Target, a DUF6973 domain-containing protein from Corynebacterium: MQDADRHCIWQALTTIRSNADFATQVADAHETDHPGTPDAGDMDQTNNAIGRDVGLRHEGDEQGAINDCHDKANNGELKILKKA

Starting design, an 80-residue minibinder: QSLSKKEQILLKYNSLRLQLEELVRRDPNDEYAREFLGAIEAAIAVIEDASEEFAVNLHKGMGKAMNEIIAHIKRRRAAQ

Computed backbone of the complex, before any changes:
């Protein structure tokens, strides 16, 4: 939960303060450093992509983007480590 | 008493933030410096209240981006 929320916020703020292309670049480098668990990698990339979309929809509104990420985490719209 | 890994990361990122702020101030049209400043600011904001594990993982993910940021700063300083 908390890590998924932080990935959403991280990417949303990077998109707002920088741009979505650079936000993607830094997120891709992160996944290169953690190759051992494909499911964890898929989870992070999913939440990173959601965060970038949140940032694009909240351009100029960082608190709105943070609130949106929190709402998504609370509503189960972010990916978390779910063991079947 | 040593600095935690999170504190060391924050010190490095804040140093880069200040250098990027100076570049943007001197040349507001330096789009790379503005792009890099935004990413550093976002990373600092998220790391400050995060766990050390998250901060270390985020810093590892920024490795290539950090190299680009450092190289840009060095190139701009050499051009002065």
């Amino acid at each position: 939960m908390q890590d998924a929320d932080r990935h959403c916020i991280w990417q949303a703020l990077t998109t707002i303060r920088s741009n979505a292309d650079f936000a993607t670049q830094v997120a891709d480098a992160h996944e290169t450093d953690h190759p051992g668990t494909p499911d964890a990698g898929d989870m992070d990339q999913t939440n990173n992509a959601i965060g970038r979309d949140v940032g694009l929809r909240h351009e100029g509104d960082e608190q709105g983007a943070i609130n949106d990420c929190h709402d998504k985490a609370n509503n189960g719209e972010l990916k978390i480590l779910k063991k079947a | 008493q040593s600095l935690s890994k999170k504190e060391q990361i924050l010190l490095k990122y804040n140093s880069l933030r200040l250098q990027l702020e100076e570049l943007v101030r001197r040349d507001p049209n330096d789009e790379y410096a503005r792009e890099f400043l935004g990413a550093i600011e976002a990373a600092i904001a998220v790391i400050e209240d995060a766990s050390e594990e998250f901060a270390v993982n985020l810093h590892k993910g920024m490795g290539k981006a950090m190299n680009e940021i450092i190289a840009h700063i060095k190139r701009r300083r050499a051009a002065q």

The site is mostly helical. Target Ile9, Trp10, Leu13, Phe22 and Val26 offer nonpolar surface, alongside the charged Arg6, Arg17 and Asp33. The binder meets them with its second and third helices and the loop between. All structures and outcomes here come from a structural model, so they are plausible predictions that no experiment has checked.

## Round 1

Tyrosine in place of Leu58 is strongly disfavored by the calculation. The leucine, on the binder's third helix, rests against target Trp10, and the variant has no reliably predicted binding position. Tyrosine's polar hydroxyl may be hard to accommodate here.

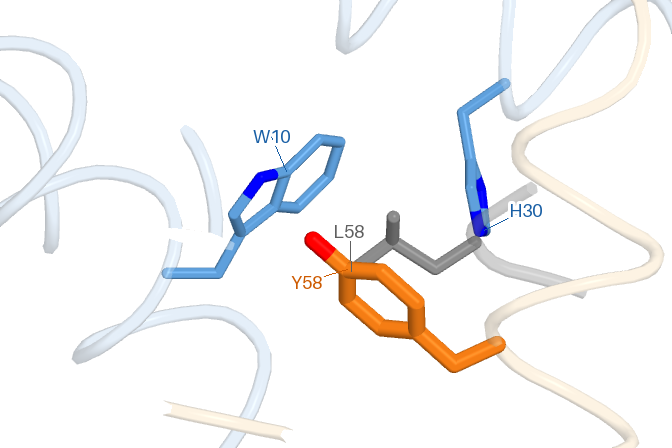
Tyrosine (orange) in place of binder Leu58 (gray), with target Trp10 and His30 (blue). Dashes in these pictures mark polar contacts in a single prediction; only those that persist from model to model count as bonds in the text.

## Round 2

Tyrosine in place of Phe36 is predicted to be harmless, but brings no gain and is not kept. From the binder's second helix, either ring lies against target Phe22, which suggests the hydroxyl matters little to this aromatic contact.

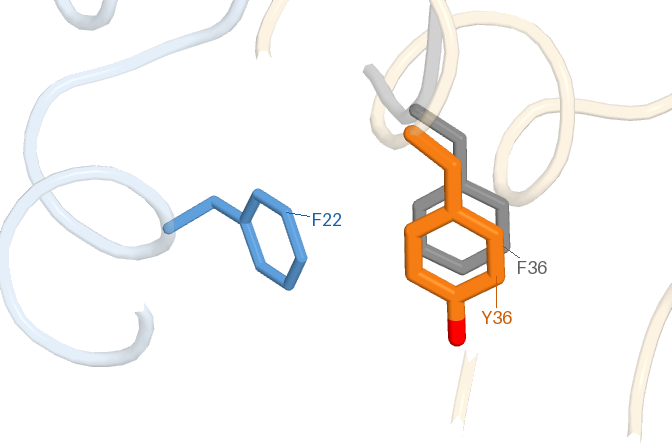
Tyrosine in place of Phe36, beside target Phe22.

## Round 3

Methionine in place of Phe54 gives a far poorer predicted binder. The original ring, on the third helix, leans on target Arg6 and His7. The variant cannot be placed with confidence, perhaps because a flexible chain is a poor substitute for a flat aromatic face.

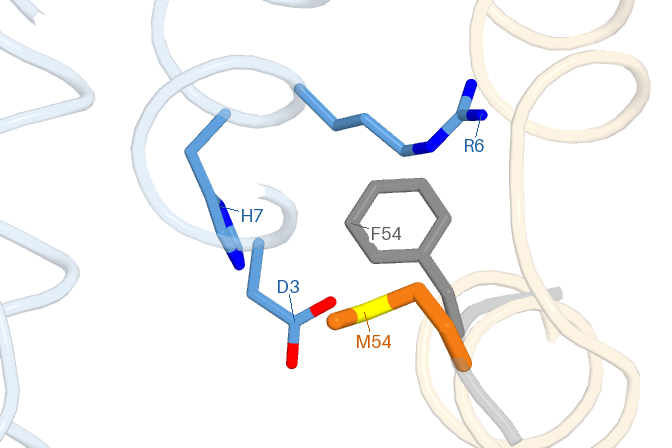
Methionine in place of Phe54, overlaid on the earlier pose, with target Asp3, Arg6 and His7.

## Round 4

Lysine in place of Glu41 and serine in place of Leu58 are together expected to hurt badly. The pair removes a salt bridge to target Arg17 and shrinks the side chain that meets target Trp10. Either could explain why no dependable complex emerges.

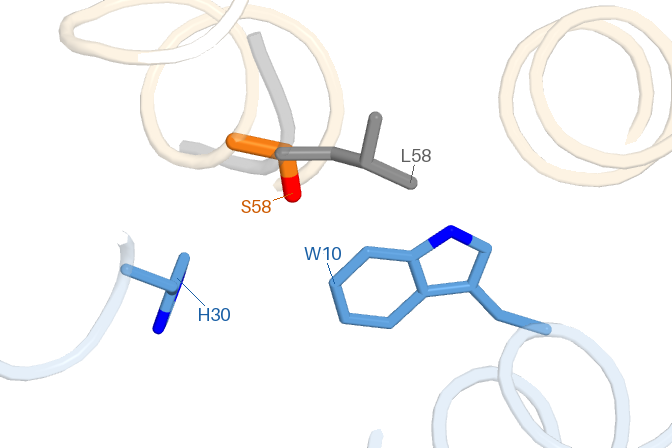
Serine in place of Leu58, overlaid on the earlier pose, with target Trp10 and His30.

## Round 5

Histidine in place of Phe36, with phenylalanine in place of Ala39, is predicted to diminish binding. Both original residues touch target Phe22 from the second helix, and the variant's placement is uncertain. Added polarity at 36 or crowding at 39 could be responsible.

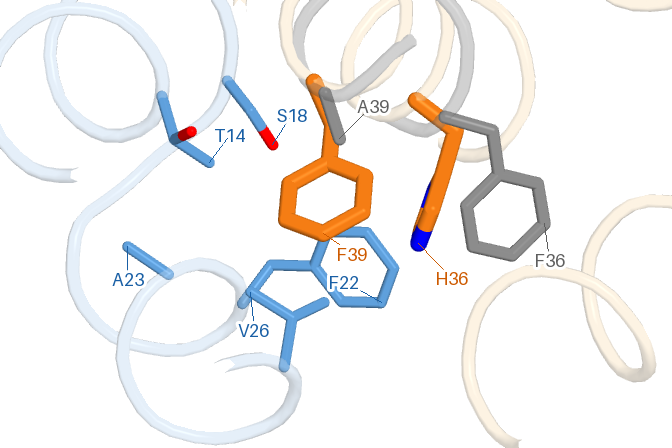
Histidine in place of Phe36 and phenylalanine in place of Ala39, overlaid on the earlier pose, near target Thr14, Ser18, Phe22 and Val26.

## Round 6

Tyrosine in place of Leu58 plus phenylalanine in place of Met62 is heavily disfavored by the calculation. On the third helix, Leu58 contacts target Trp10 while Met62 only grazes it. The variant has no settled pose. Tyrosine alone fares very poorly too, and the added phenylalanine does not rescue it.

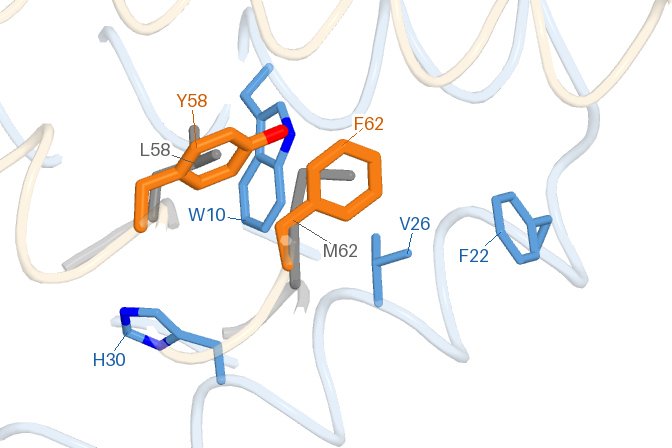
Tyrosine in place of Leu58 and phenylalanine in place of Met62, overlaid on the earlier pose, with target Trp10, Phe22, Val26 and His30.

## Round 7

Lysine in place of Glu41, now alone, is predicted to be very harmful. The second-helix glutamate lies against target Arg17 and pairs with its charge. Lysine would put two positive groups together, a likely reason that the binder's position becomes uncertain.

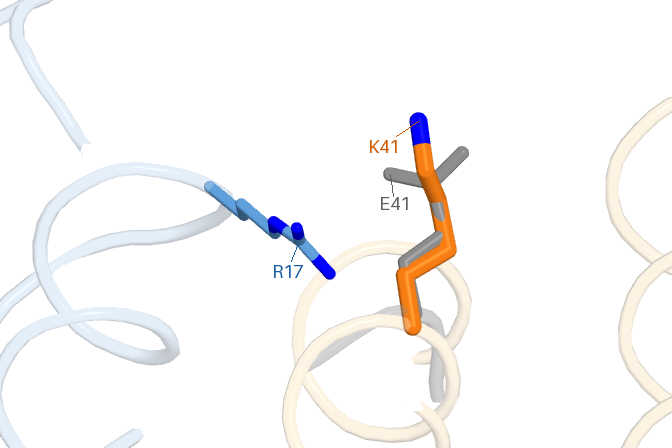
Lysine in place of Glu41, with target Arg17.

## Round 8

Tryptophan in place of Met62 makes a much poorer predicted binder. Methionine only brushes target Trp10, yet enlarging it leaves no trustworthy pose. A light contact evidently does not guarantee room for a rigid double ring.

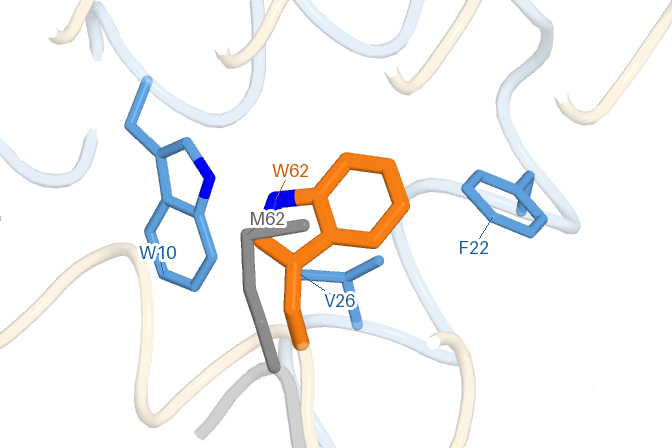
Tryptophan in place of Met62, with target Trp10, Phe22 and Val26.

## Round 9

Tryptophan in place of Asp49 is expected to hurt. This binder loop residue has a backbone hydrogen bond with target Arg6, and the variant's contacts cannot be read reliably. The bulky ring may disturb how the loop sits against the target.

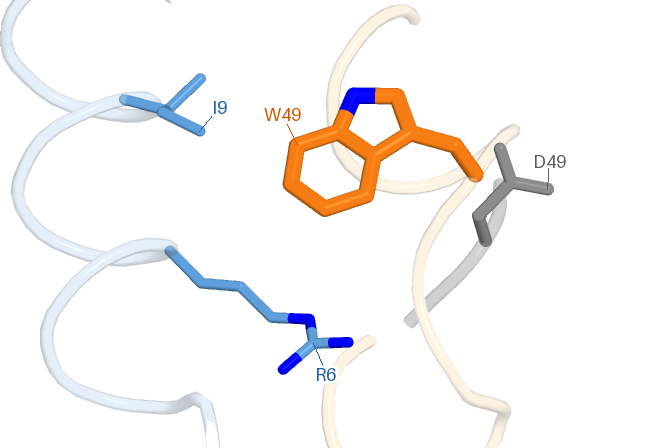
Tryptophan in place of Asp49, with target Arg6 and Ile9.

## Round 10

Valine in place of Glu35 and proline in place of Asp49 leave predicted binding about the same. On the second helix, valine keeps glutamate's backbone hydrogen bond with target Ser18 and its contact with target Phe22. Proline loses the bond to target Arg6 and makes no lasting contact. That bond seems dispensable, unless valine offsets its loss. The starting design remains the running best.

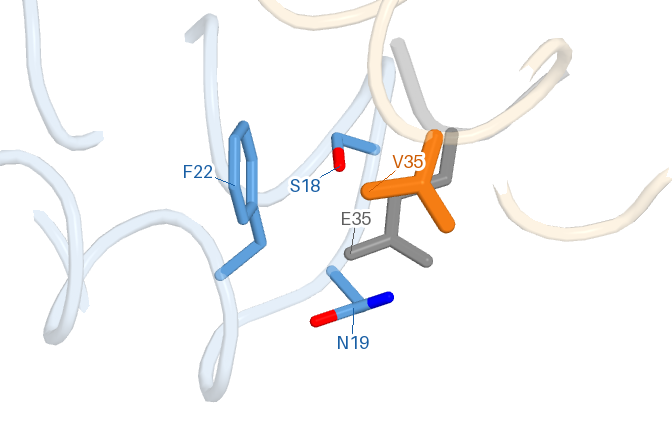
Valine in place of Glu35, with target Ser18, Asn19 and Phe22.

## Round 11

Isoleucine in place of Ala45 is predicted to boost binding. Alanine has no consistent contact with the target, whereas isoleucine reaches from the second helix to target Leu13. The gain probably comes from burying more nonpolar surface. This variant becomes the running best.

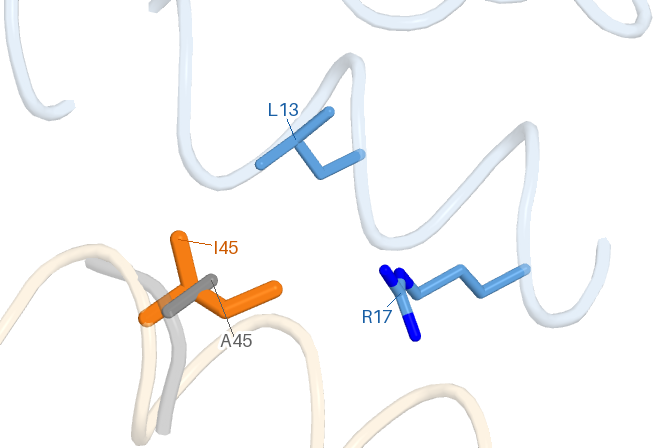
Isoleucine in place of Ala45, with target Leu13 and Arg17.

## Round 12

Isoleucine in place of Ala65 is favored by the calculation. On the third helix, alanine touches target Phe22 and Val26, while isoleucine meets target Val26 and Ala29, plausibly covering this nonpolar patch more fully.

Other contacts shift too. Binder Ile45 reaches target Arg17, binder Lys60 meets target His34, and binder Leu58 gains a backbone hydrogen bond with target His30. The binder's Asp49 and Ala50 let go of target Arg6. Ile65 joins Ile45 in the running best.

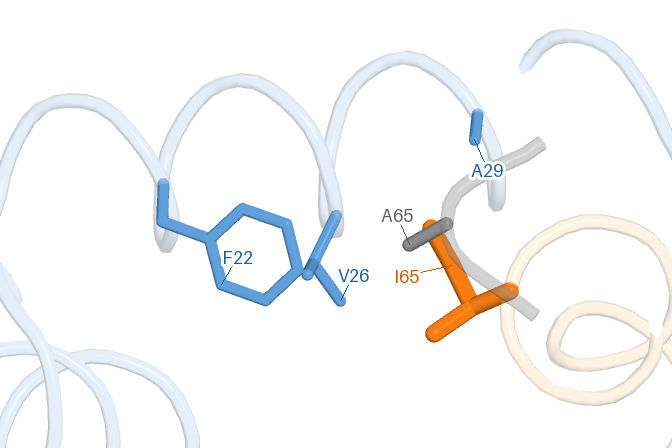
Isoleucine in place of Ala65, with target Phe22, Val26 and Ala29.

## Round 13

Aspartate in place of Glu41, combined with serine in place of Leu58, is predicted to diminish binding sharply. No convincing complex results. Aspartate keeps the negative charge but may fall short of target Arg17, and serine offers target Trp10 little nonpolar surface. The effect of aspartate alone remains unknown.

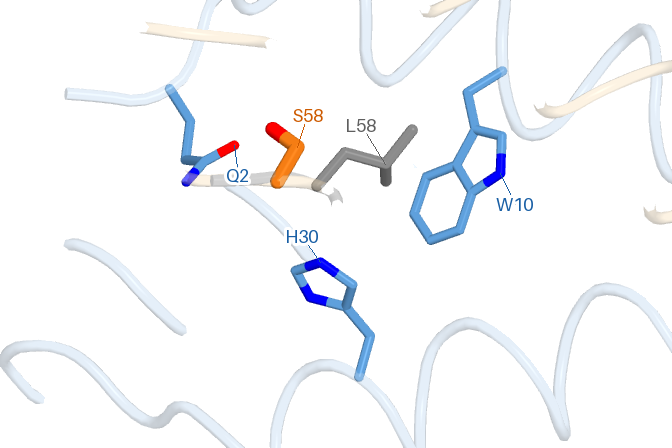
Serine in place of Leu58, superimposed on the earlier pose, with target Gln2, Trp10 and His30.

## Round 14

Lysine in place of Glu41 and serine in place of Leu58, tried on the current running best, again give a far poorer predicted binder. Its placement is unresolved. The two added isoleucines apparently cannot make up for disrupting the contacts with target Arg17 and Trp10.

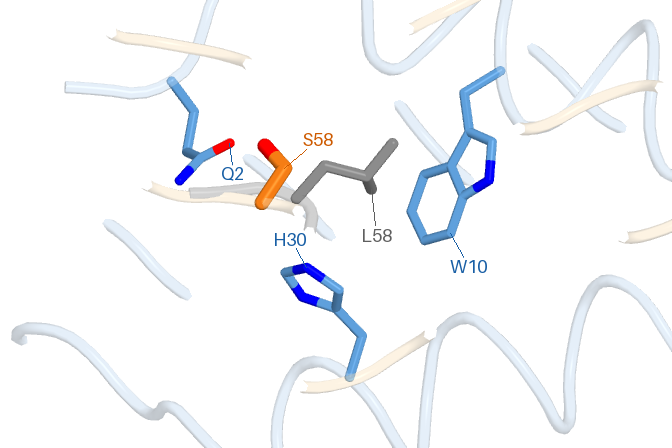
Serine in place of Leu58, laid over the earlier pose, near target Gln2, Trp10 and His30.

## Round 15

Glutamate in place of Phe54 is expected to hurt severely. Phenylalanine rests on target Arg6, and glutamate keeps that contact, adds a salt bridge to it and touches target Gln2. Binder Val46 also gains contact with target Arg6.

Along the third helix, binder Asn57 loses a backbone hydrogen bond with target His30, and the one with target Asp33 moves from binder Lys64 to Gly63. These contacts do not readily explain so large a drop. Possibly an exposed salt bridge is worth less than the surface an aromatic ring buries.

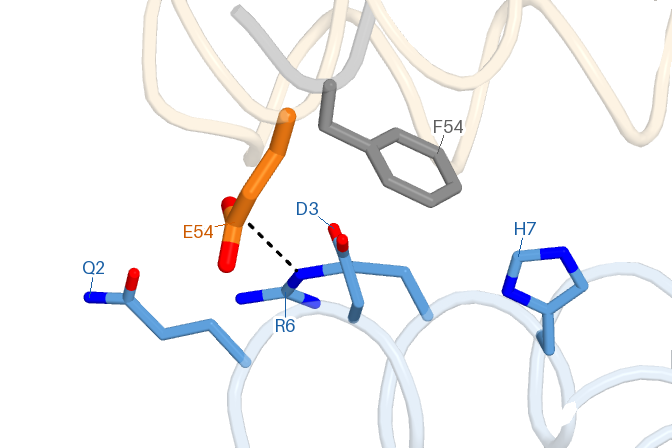
Glutamate in place of Phe54, with target Gln2, Asp3, Arg6 and His7.

## Round 16

Leucine in place of Glu35 and phenylalanine in place of Leu58 are together predicted to be helpful. Leu35 gives up glutamate's hydrogen bond to target Asn19, but keeps the contact with target Phe22 and the backbone bond with target Ser18, against which it now also rests. Phe58 retains the contact with target Trp10 and the backbone bond with target His30, and adds packing against that histidine.

Binder Val46 and Asp49 regain backbone bonds with target Arg6, and Asp49 also forms a salt bridge to it. Binder Ala39, Ile45 and Asn57 lose their links to target Phe22, Arg17 and His30, respectively. Neither replacement can be credited alone, though the fit of phenylalanine hints that tyrosine's trouble in round 1 lies in its hydroxyl. Both are carried forward.

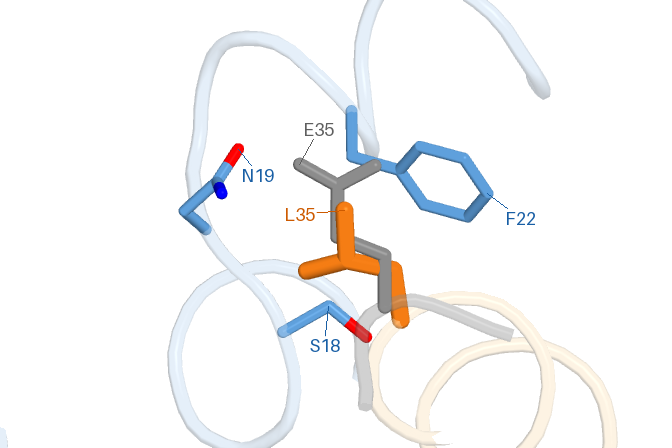
Leucine in place of Glu35, with target Ser18, Asn19 and Phe22.

## Round 17

Threonine in place of Phe58 is strongly disfavored by the calculation. The backbone bond with target His30 survives, but packing against target Trp10 and His30 disappears, as does binder Asp49's salt bridge. New contacts from binder Ala39 to target Ser18 and Phe22, and from binder Val46 to target Arg6, do not compensate. The value of position 58 therefore seems to lie in a large nonpolar side chain.

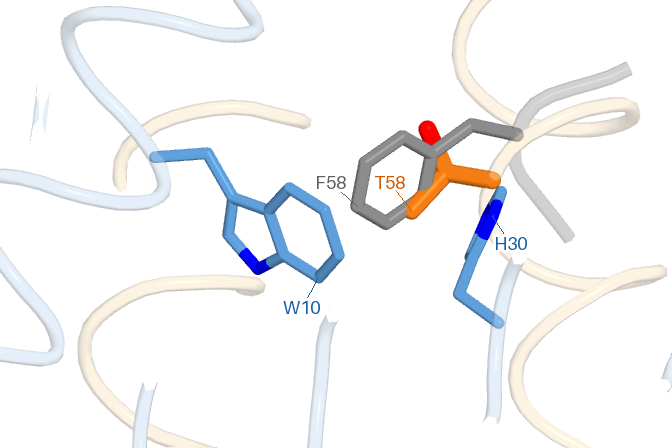
Threonine in place of Phe58, with target Trp10 and His30.

## The resulting design

The overall best comes from round 16 and carries Leu35, Ile45, Phe58 and Ile65. It is a far better predicted binder than the starting design, with a confidently modelled interface.

Final sequence: QSLSKKEQILLKYNSLRLQLEELVRRDPNDEYARLFLGAIEAAIIVIEDASEEFAVNFHKGMGKIMNEIIAHIKRRRAAQ

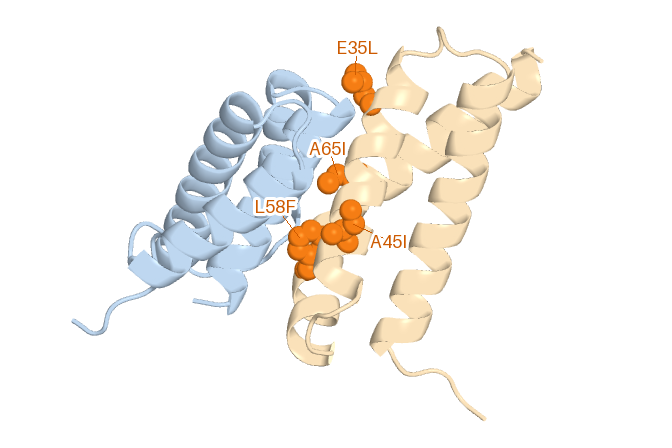
The final complex, with the target in pale blue, the binder in pale orange and the side chains that differ from the start as orange spheres.

## What this target wants

The predictions favor a largely nonpolar binder face with glutamate at 41 opposite target Arg17. Position 58 suits leucine or phenylalanine against target Trp10, and position 54 does best with phenylalanine against target Arg6. Isoleucine improves on alanine at 45, beside target Leu13, and at 65, beside target Val26 and Ala29. Near target Phe22 there is more freedom: position 36 accepts phenylalanine or tyrosine, and 35 accommodates valine or leucine in the combinations tried.

The calculations argue against lysine at 41, tyrosine or a small polar residue at 58, methionine or glutamate at 54, tryptophan at 49 or 62, and histidine at 36 paired with phenylalanine at 39. They favor moderate added bulk facing nonpolar patches, with the Glu41 salt bridge and the packing at 54 and 58 preserved.